Scientist: The target is 3-dehydroquinate dehydratase from Nitrosomonas eutropha.

Target sequence: MVAKILVVHGPNLNLLGRREPSIYGHTTLEDINRNLVAKAQAASVVLDTFQSNAEHELIDRVQEAMNDGTGFIIINPAALTHTSIALRDALAATNLPFVEIHLSNIYAREHFRHTSYFSDIAVGVISGLGAAGYELALQFALARQ

Starting minibinder: MRKDFKFTIIALDPDAAFNIDADDEDGGRYRLLLIVEDEDGNITERIFYSAKKMARYFLSLLQ

Predicted starting complex, target first:
Amino acid sequence: MVAKILVVHGPNLNLLGRREPSIYGHTTLEDINRNLVAKAQAASVVLDTFQSNAEHELIDRVQEAMNDGTGFIIINPAALTHTSIALRDALAATNLPFVEIHLSNIYAREHFRHTSYFSDIAVGVISGLGAAGYELALQFALARQ
Amino acid sequence: MRKDFKFTIIALDPDAAFNIDADDEDGGRYRLLLIVEDEDGNITERIFYSAKKMARYFLSLLQ
């Protein structure tokens, strides 16, 4: 039985493609999710997506991955990258491998974005590749199985 | 196959648009940093100028 992949999107990513297109382009979150689901389906892997602006909803969804057949997480924690020990602890509790995604190069932005609560426990970090970062993370997750 | 290595991939040039299926090796203007740490703690760093070439190398580490 092939393990599922969960893609988690943090706060405000639901606005992608509508705001700040000079940083993130015109690709919407729906475009990203649709492409990832289609590519996983072509490899006979179930891929679920989830987005919330509420920290507790993200925590609850990550916890559900412990019991729903998920074997790999791809997460863009957005601003919670720099603030959420709670979401970090939820990911750690799953014992699932995960890749941390940032659409832009966070190291070329404000100084407070240079620290991540996730990168020390992630199996990988992909920063600054835009939507292609998700595609690469998916290829990694599929090849790992 | 070393499935337990850790990695970091960073696009060093801001605002770059990437297509990992496109071949832009000789014309590429984007610098991609790949850092890999194996389970013995050995760290390697590579810079690529092609997203396709970097992706091919990166995924080959799982074989």
């Amino acid at each position: 039985m092939v393990a599922k992949i969960l893609v988690v999107h943090g706060p405000n990513l639901n606005l992608l493609g509508r705001r700040e297109p000079s940083i993130y382009g015109h690709t919407t979150l729906e475009d990203i999710n649709r492409n990832l689901v289609a590519k996983a389906q072509a490899a006979s892997v179930v891929l679920d997506t989830f987005q919330s602006n509420a920290e507790h909803e993200l925590i609850d969804r990550v916890q559900e991955a412990m019991n729903d057949g998920t074997g790999f997480i791809i997460i863009n924690p957005a601003a919670l990258t720099h603030t959420s020990i709670a979401l970090r602890d939820a990911l750690a509790a799953t014992n699932l491998p995960f890749v941390e995604i940032h659409l832009s190069n966070i190291y070329a932005r404000e100084h407070f974005r240079h620290t991540s609560y996730f990168s020390d426990i992630a199996v990988g970090v992909i920063s600054g590749l835009g939507a292609a970062g998700y595609e690469l993370a998916l290829q990694f997750a599929l090849a790992r199985q | 196959m070393r499935k337990d290595f850790k990695f970091t991939i960073i696009a060093l040039d801001p605002d770059a648009a990437f297509n990992i299926d496109a071949d832009d090796e000789d014309g590429g203007r984007y610098r991609l940093l790949l850092i890999v740490e194996d389970e013995d703690g050995n760290i390697t760093e590579r810079i690529f100028y092609s997203a396709k070439k970097m992706a091919r190398y990166f995924l080959s580490l799982l074989q």

Colleague: All the structures and binding outcomes here are computed predictions, not measurements.

Scientist: Binder Phe18, in the first helix, rests against the target's Leu129. What's the predicted effect of Phe18 to Ile on binding?

Colleague: Positive, so this becomes the working design. Ile18 keeps the Leu129 contact, and binder Ala11 now reaches that leucine too. A smaller hydrophobic side chain may let the binder settle closer to this target loop.

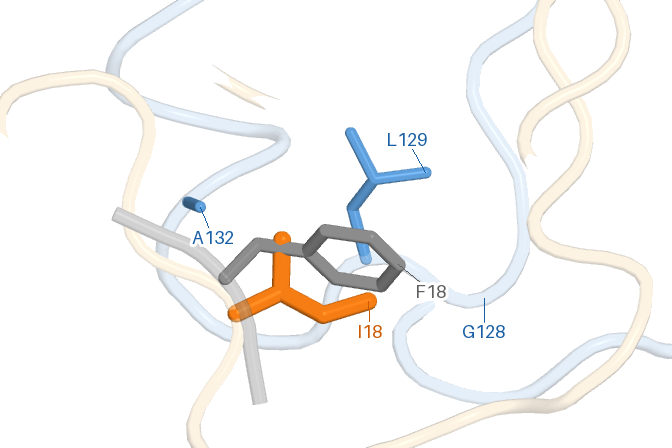
Phe18 to Ile near target Gly128, Leu129 and Ala132, with the old side chain gray, the new one orange and target residues blue. Throughout, dashed lines are the polar contacts of just the one model drawn; only those that persist from model to model count as bonds in the text.

Scientist: Ile9, in the binder's first strand, makes backbone hydrogen bonds with target Val125 and Ser127 and touches Ile126 and Leu129. Does Ile9 to Tyr damage binding?

Colleague: It does; predicted binding suffers badly, so Ile9 stays. Tyrosine keeps those contacts and reaches target Leu136, but binder Ala11, Met54 and Leu59 lose their contacts with Leu129, Leu136 and Phe140, respectively. The ring probably props the surrounding surfaces apart.

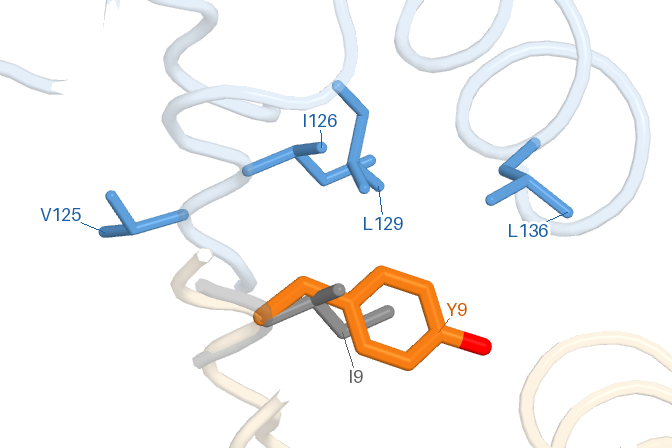
Ile9 to Tyr beside target Val125, Ile126, Leu129 and Leu136.

Scientist: Ala17, in the binder's first helix, has no consistent target contact. Is the Ala17 to Pro variant a stronger binder than the working design?

Colleague: No, it's predicted to be equivalent, and we keep alanine. Proline makes no lasting contact either, though binder Ile18 picks up target Ala132. Its rigid ring seems tolerable in this arrangement.

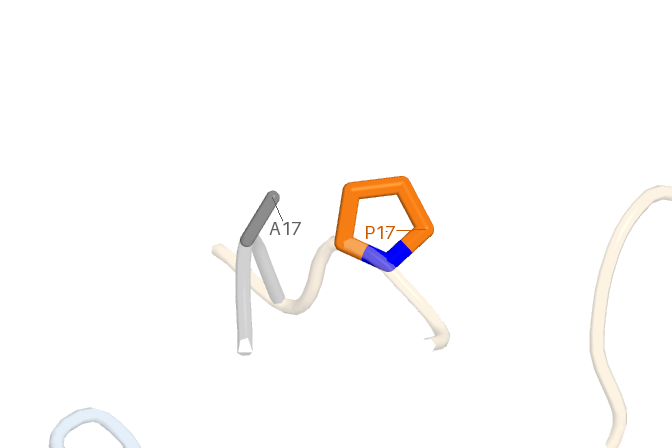
Ala17 to Pro, with no target residue near enough to draw.

Scientist: Binder Ala11 hydrogen-bonds through its backbone to target Asn105 and Ser127 and touches Gly128 and Leu129. Ile20, in a binder loop, meets Glu135 and Leu136. Ala11 to Gly with Ile20 to Met: good idea or bad?

Colleague: Neither, really. Predicted binding holds steady, and neither is kept. Gly11 retains only the Ser127 bond, while Met20 adds target Ala132. Binder Ile9 and Ile18 gain contacts, and Met54 loses Leu136. Gains may offset losses, but the mutations can't be judged separately.

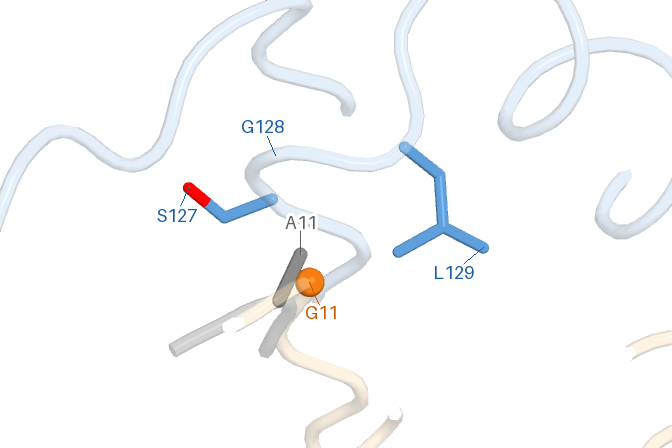
Ala11 to Gly beside target Ser127, Gly128 and Leu129.

Scientist: Ala55, in the binder's second helix, just grazes target Leu136. What does Ala55 to Met do to binding?

Colleague: The predicted effect is negative, so alanine remains. Methionine lies against target Leu136 and Gln139, but binder Leu59 loses Phe140. The longer side chain may gain its contacts by nudging the rest of the helix away.

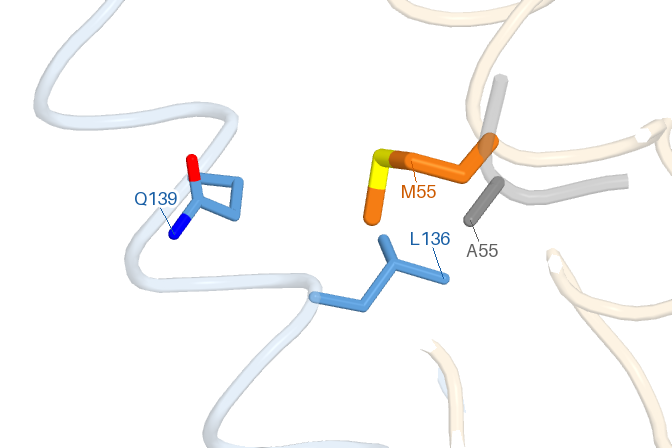
Ala55 to Met beside target Leu136 and Gln139.

Scientist: Binder Ile20 touches target Glu135 and Leu136, while Ala22, in the same loop, has no regular partner. Assess whether Ile20 to Leu with Ala22 to Met harms binding.

Colleague: It doesn't; predicted binding improves, and both enter the working design. Leu20 sits against target Leu129 and Ala132, while Met22 covers Ala132, Glu135 and Leu136. Binder Ile9 gains Leu136, Ala17 forms a backbone hydrogen bond with Gly128, and Ile18 trades Leu129 for Ile23. Together the mutations seem to cover this largely hydrophobic patch better, though neither can be credited alone.

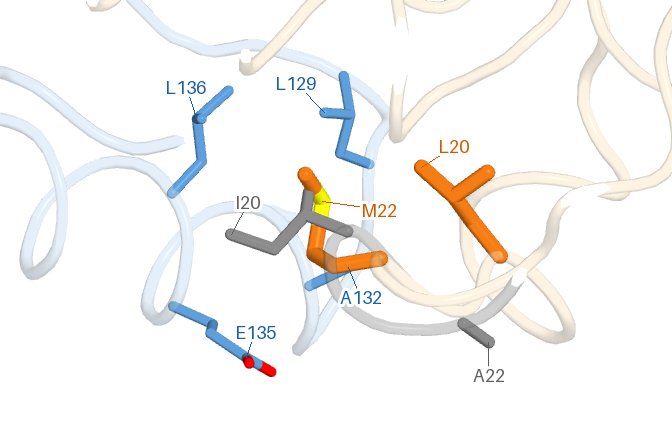
Ile20 to Leu and Ala22 to Met by target Leu129, Ala132, Glu135 and Leu136, with the old binder overlaid on the new pose.

Scientist: Binder Ala55 now brushes both Leu136 and Gln139 on the target. Does Ala55 to Val make a stronger binder?

Colleague: No, an equivalent one by prediction, so it isn't adopted. Valine skims the same residues, while binder Ile9 loses target Ile126 and Leu59 loses Phe140. Methionine also cost that Phe140 contact, so the loss alone can't explain its penalty. Valine's shorter reach may be easier to accommodate.

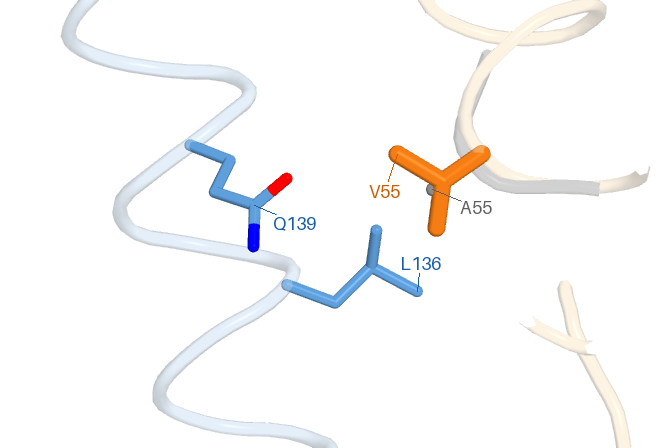
Ala55 to Val beside target Leu136 and Gln139.

Scientist: Binder Ile9 pairs with the target strand at Val125 and Ser127 and now touches Ile126, Leu129 and Leu136. Is Ile9 to Val a good idea?

Colleague: A bad one; predicted binding drops, and we keep isoleucine. Valine has all the same partners, so the contacts don't explain it. Being a carbon shorter, it may fill the space less snugly.

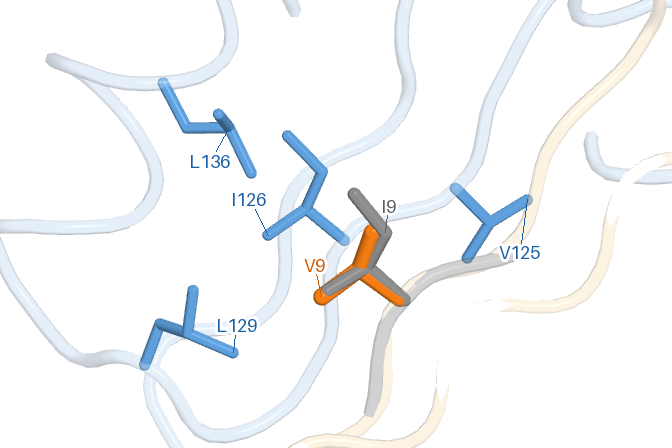
Ile9 to Val beside target Val125, Ile126, Leu129 and Leu136.

Scientist: Phe7, in the binder's first strand, bonds to the target backbone at Val123 and Val125 and nestles among Val99, Val123, Gly124, Ile126 and Phe140. Leu32, in its second strand, touches Leu129. What's the effect of Phe7 to Met with Leu32 to Gln?

Colleague: Negative, in the prediction, and both are dropped. Met7 keeps the backbone bonds but no longer presses against Val123, and polar Gln32 hardly reaches Leu129. Binder Leu20 loses that leucine too, and Lys6 loses its hydrogen bond to target Asp120. Either mutation could be thinning the hydrophobic packing.

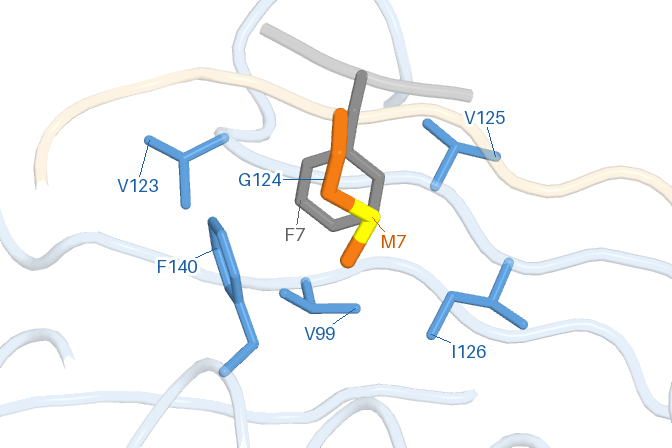
Phe7 to Met among target Val99, Val123, Gly124, Val125, Ile126 and Phe140.

Scientist: Leu12, in a binder loop, only lightly touches target Asn105. Does Leu12 to Trp hurt binding?

Colleague: It does; modelled binding suffers, so leucine stays. Tryptophan makes fuller contact with Asn105, but the binder shifts. Its Ile18 and Leu20 gain target Leu129 and Leu136, while the Ile9–Leu136 and Ile18–Ile23 contacts and the Ala17–Gly128 bond disappear. Accommodating the large ring probably disturbs a better fit.

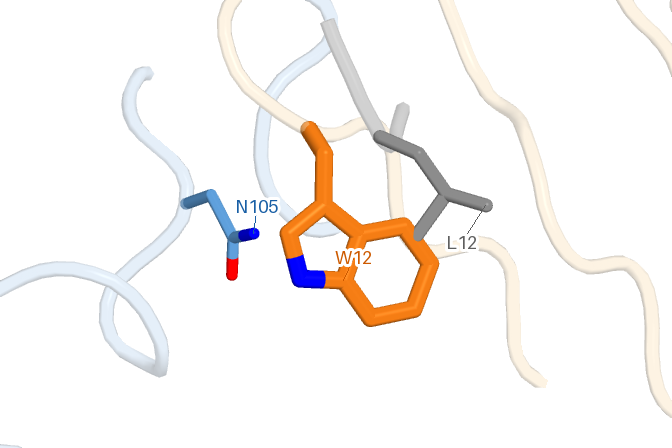
Leu12 to Trp beside target Asn105.

Scientist: Binder Leu20 contacts target Leu129 and Ala132, and Glu37, in the second strand, has no stable target contact. Is Leu20 to Val with Glu37 to Thr stronger than the working design?

Colleague: No, it's computed to be about equal, and neither carries forward. Val20 reaches only Ala132, and Thr37 stays off the target. Binder Ile9 loses Leu136, and Ile18 loses Ile23 and Gly25. Those contacts may be individually dispensable, unless threonine compensates indirectly.

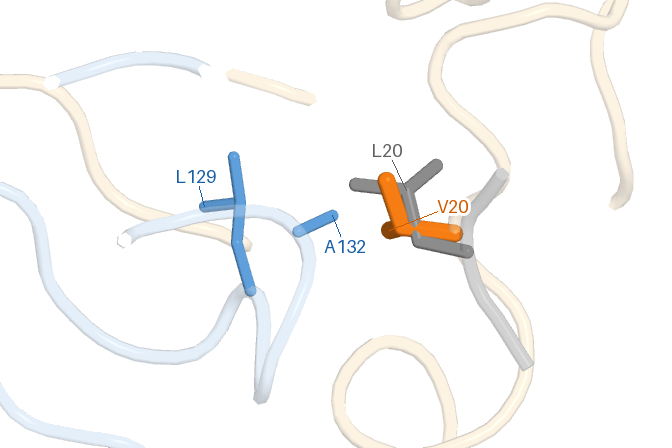
Leu20 to Val near target Leu129 and Ala132.

Scientist: Back to binder Ile9, set against target Ile126, Leu129 and Leu136. Ile9 to Leu: good or bad for binding?

Colleague: Bad; predicted affinity falls, and isoleucine remains. Leucine preserves the backbone bonds but misses Leu136, and binder Leu59 loses Phe140. With tyrosine and valine also worse, both size and shape seem to matter. Isoleucine branches next to the backbone, which suits a strand, and reaches farther than valine.

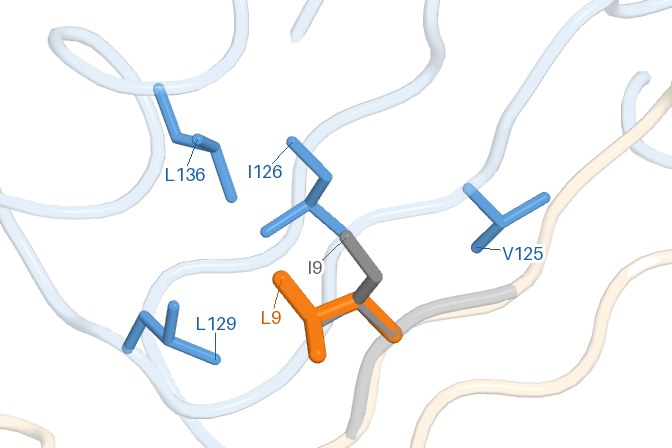
Ile9 to Leu beside target Val125, Ile126, Leu129 and Leu136.

Scientist: Binder Ala17 now has its backbone bond to target Gly128, and Ala55 skims Leu136 and Gln139. What's the effect of Ala17 to Pro with Ala55 to Glu?

Colleague: Strongly negative, as predicted, so neither is kept. Pro17 loses the Gly128 bond, Glu55 lies against Leu136, and the binder's Lys6–Asp120 bond and Ile9–Leu136 contact go. Proline has no backbone NH to donate, and its earlier neutral result came before the Gly128 bond existed. A charge against a hydrophobic leucine could also be costly, so either may be responsible.

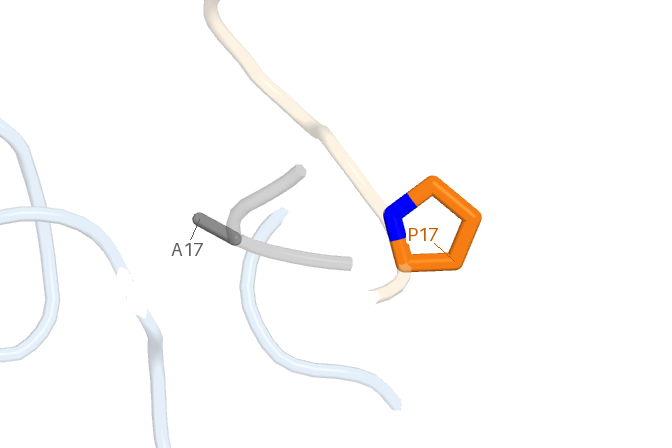
Ala17 to Pro, with the old binder overlaid on the new pose and no target residue close enough to draw.

Scientist: Ala16, in the binder's first helix, grazes target Gly128, Leu129 and Gly130. Assess whether Ala16 to Tyr damages binding.

Colleague: It does; binding is predicted to weaken, and alanine stays. Tyrosine finds no lasting partner, binder Ala11 loses Leu129, and the Ala17–Gly128 bond breaks. There is probably too little room for a ring against this target loop.

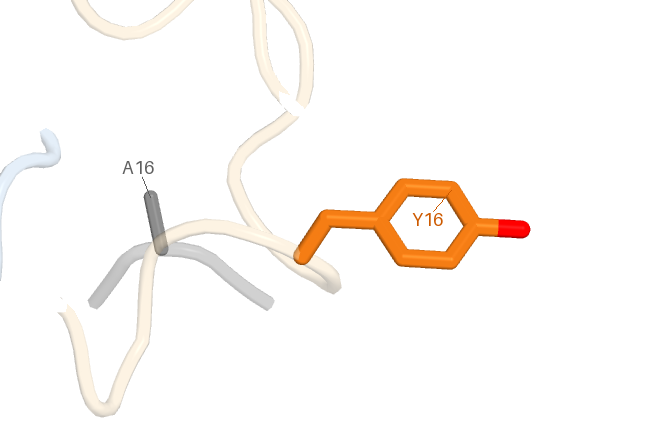
Ala16 to Tyr, with the old binder overlaid on the new pose and no target residue within drawing range.

Scientist: Binder Phe7 sits among target Val99, Val123, Gly124, Ile126 and Phe140, and Ala16 borders the Gly128 loop. Does Phe7 to Leu with Ala16 to Gly bind more strongly?

Colleague: No, it's predicted to be far weaker, and both are set aside. Leu7 keeps its backbone bonds, but its side chain meets only Phe140. Gly16 has no consistent contact, the binder shifts, and the Ala17–Gly128 bond is lost. Leucine may underfill the pocket and glycine may loosen the helix, but their shares are unknown.

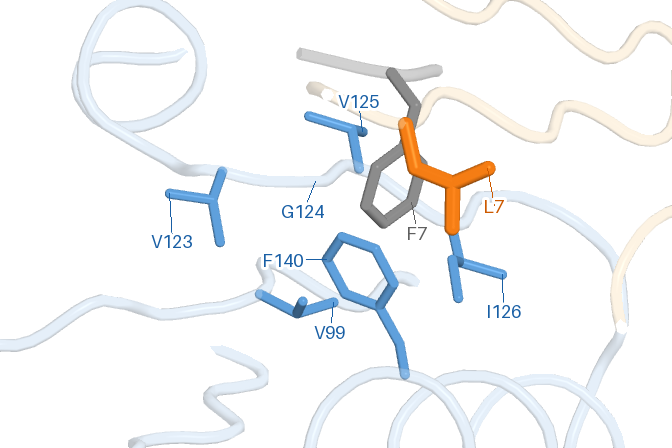
Phe7 to Leu among target Val99, Val123, Gly124, Val125, Ile126 and Phe140.

Scientist: Binder Ala16 lightly touches target Gly128, Leu129 and Gly130, and Leu32 rests against Leu129. How about Ala16 to Leu with Leu32 to Phe, good idea or bad?

Colleague: Bad idea; expected binding drops, and the working design stands. Leu16 meets target Ile23 instead, and Phe32 keeps Leu129. Binder Leu12 gains a backbone hydrogen bond to Asn105, but Lys6 loses its Asp120 bond, Phe7 its packing against Val123, and Ile9 its Leu136 contact. Extra bulk at either position may unsettle the binder's first strand.

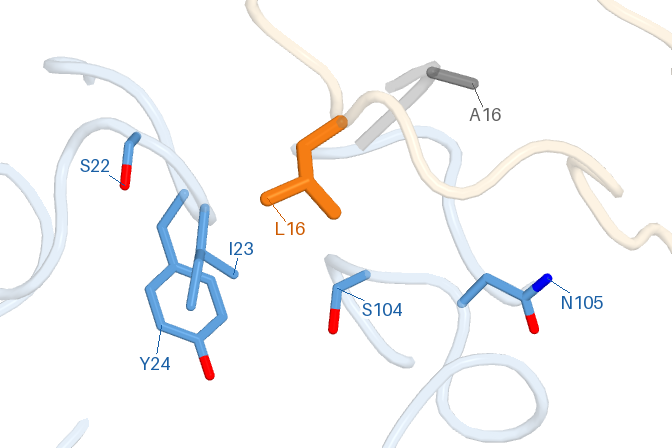
Ala16 to Leu near target Ser22, Ile23, Tyr24, Ser104 and Asn105, with the old binder overlaid on the new pose.

Scientist: Which design comes out best overall?

Colleague: The one carrying Phe18 to Ile, Ile20 to Leu and Ala22 to Met. It is predicted to bind better than the start, with a confidently modelled interface.

Final sequence: MRKDFKFTIIALDPDAAINLDMDDEDGGRYRLLLIVEDEDGNITERIFYSAKKMARYFLSLLQ

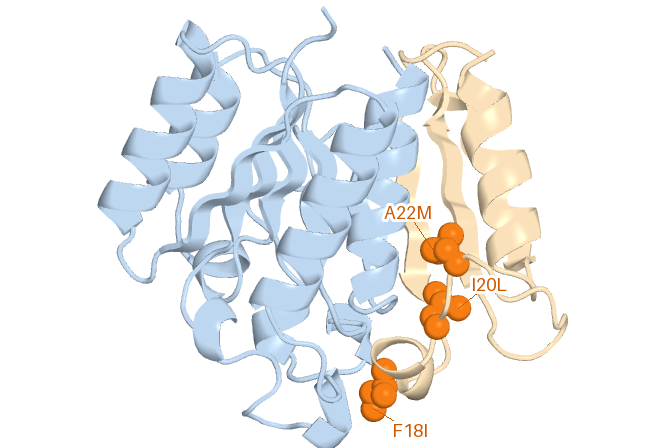
The whole final complex, with the target pale blue, the binder pale orange and side chains that differ from the start as orange spheres.

Scientist: So what does this target want from a binder?

Colleague: The predictions favor a binder strand that pairs, through residues 7, 9 and 11, with the target backbone at Val123, Val125 and Ser127. Position 9 prefers isoleucine to tyrosine, valine or leucine. Position 7 appears to need a broad aromatic side chain, though its replacements always came with another mutation.

They also favor medium-sized hydrophobic side chains nearby: binder Ile18 against target Ser22 through Gly25, Leu20 and Leu32 against Leu129, and Met22 across Ala132, Glu135 and Leu136. Binder Phe5, Phe58, Leu59 and Leu62 surround target Phe140, although none was varied.

Finally, they favor alanine at binder positions 16 and 17, beside target Gly128, and a small uncharged residue at 55. Avoid large rings at 9, 12 and 16 and long side chains at 55, where added bulk tends to cost contacts elsewhere in the predicted interface.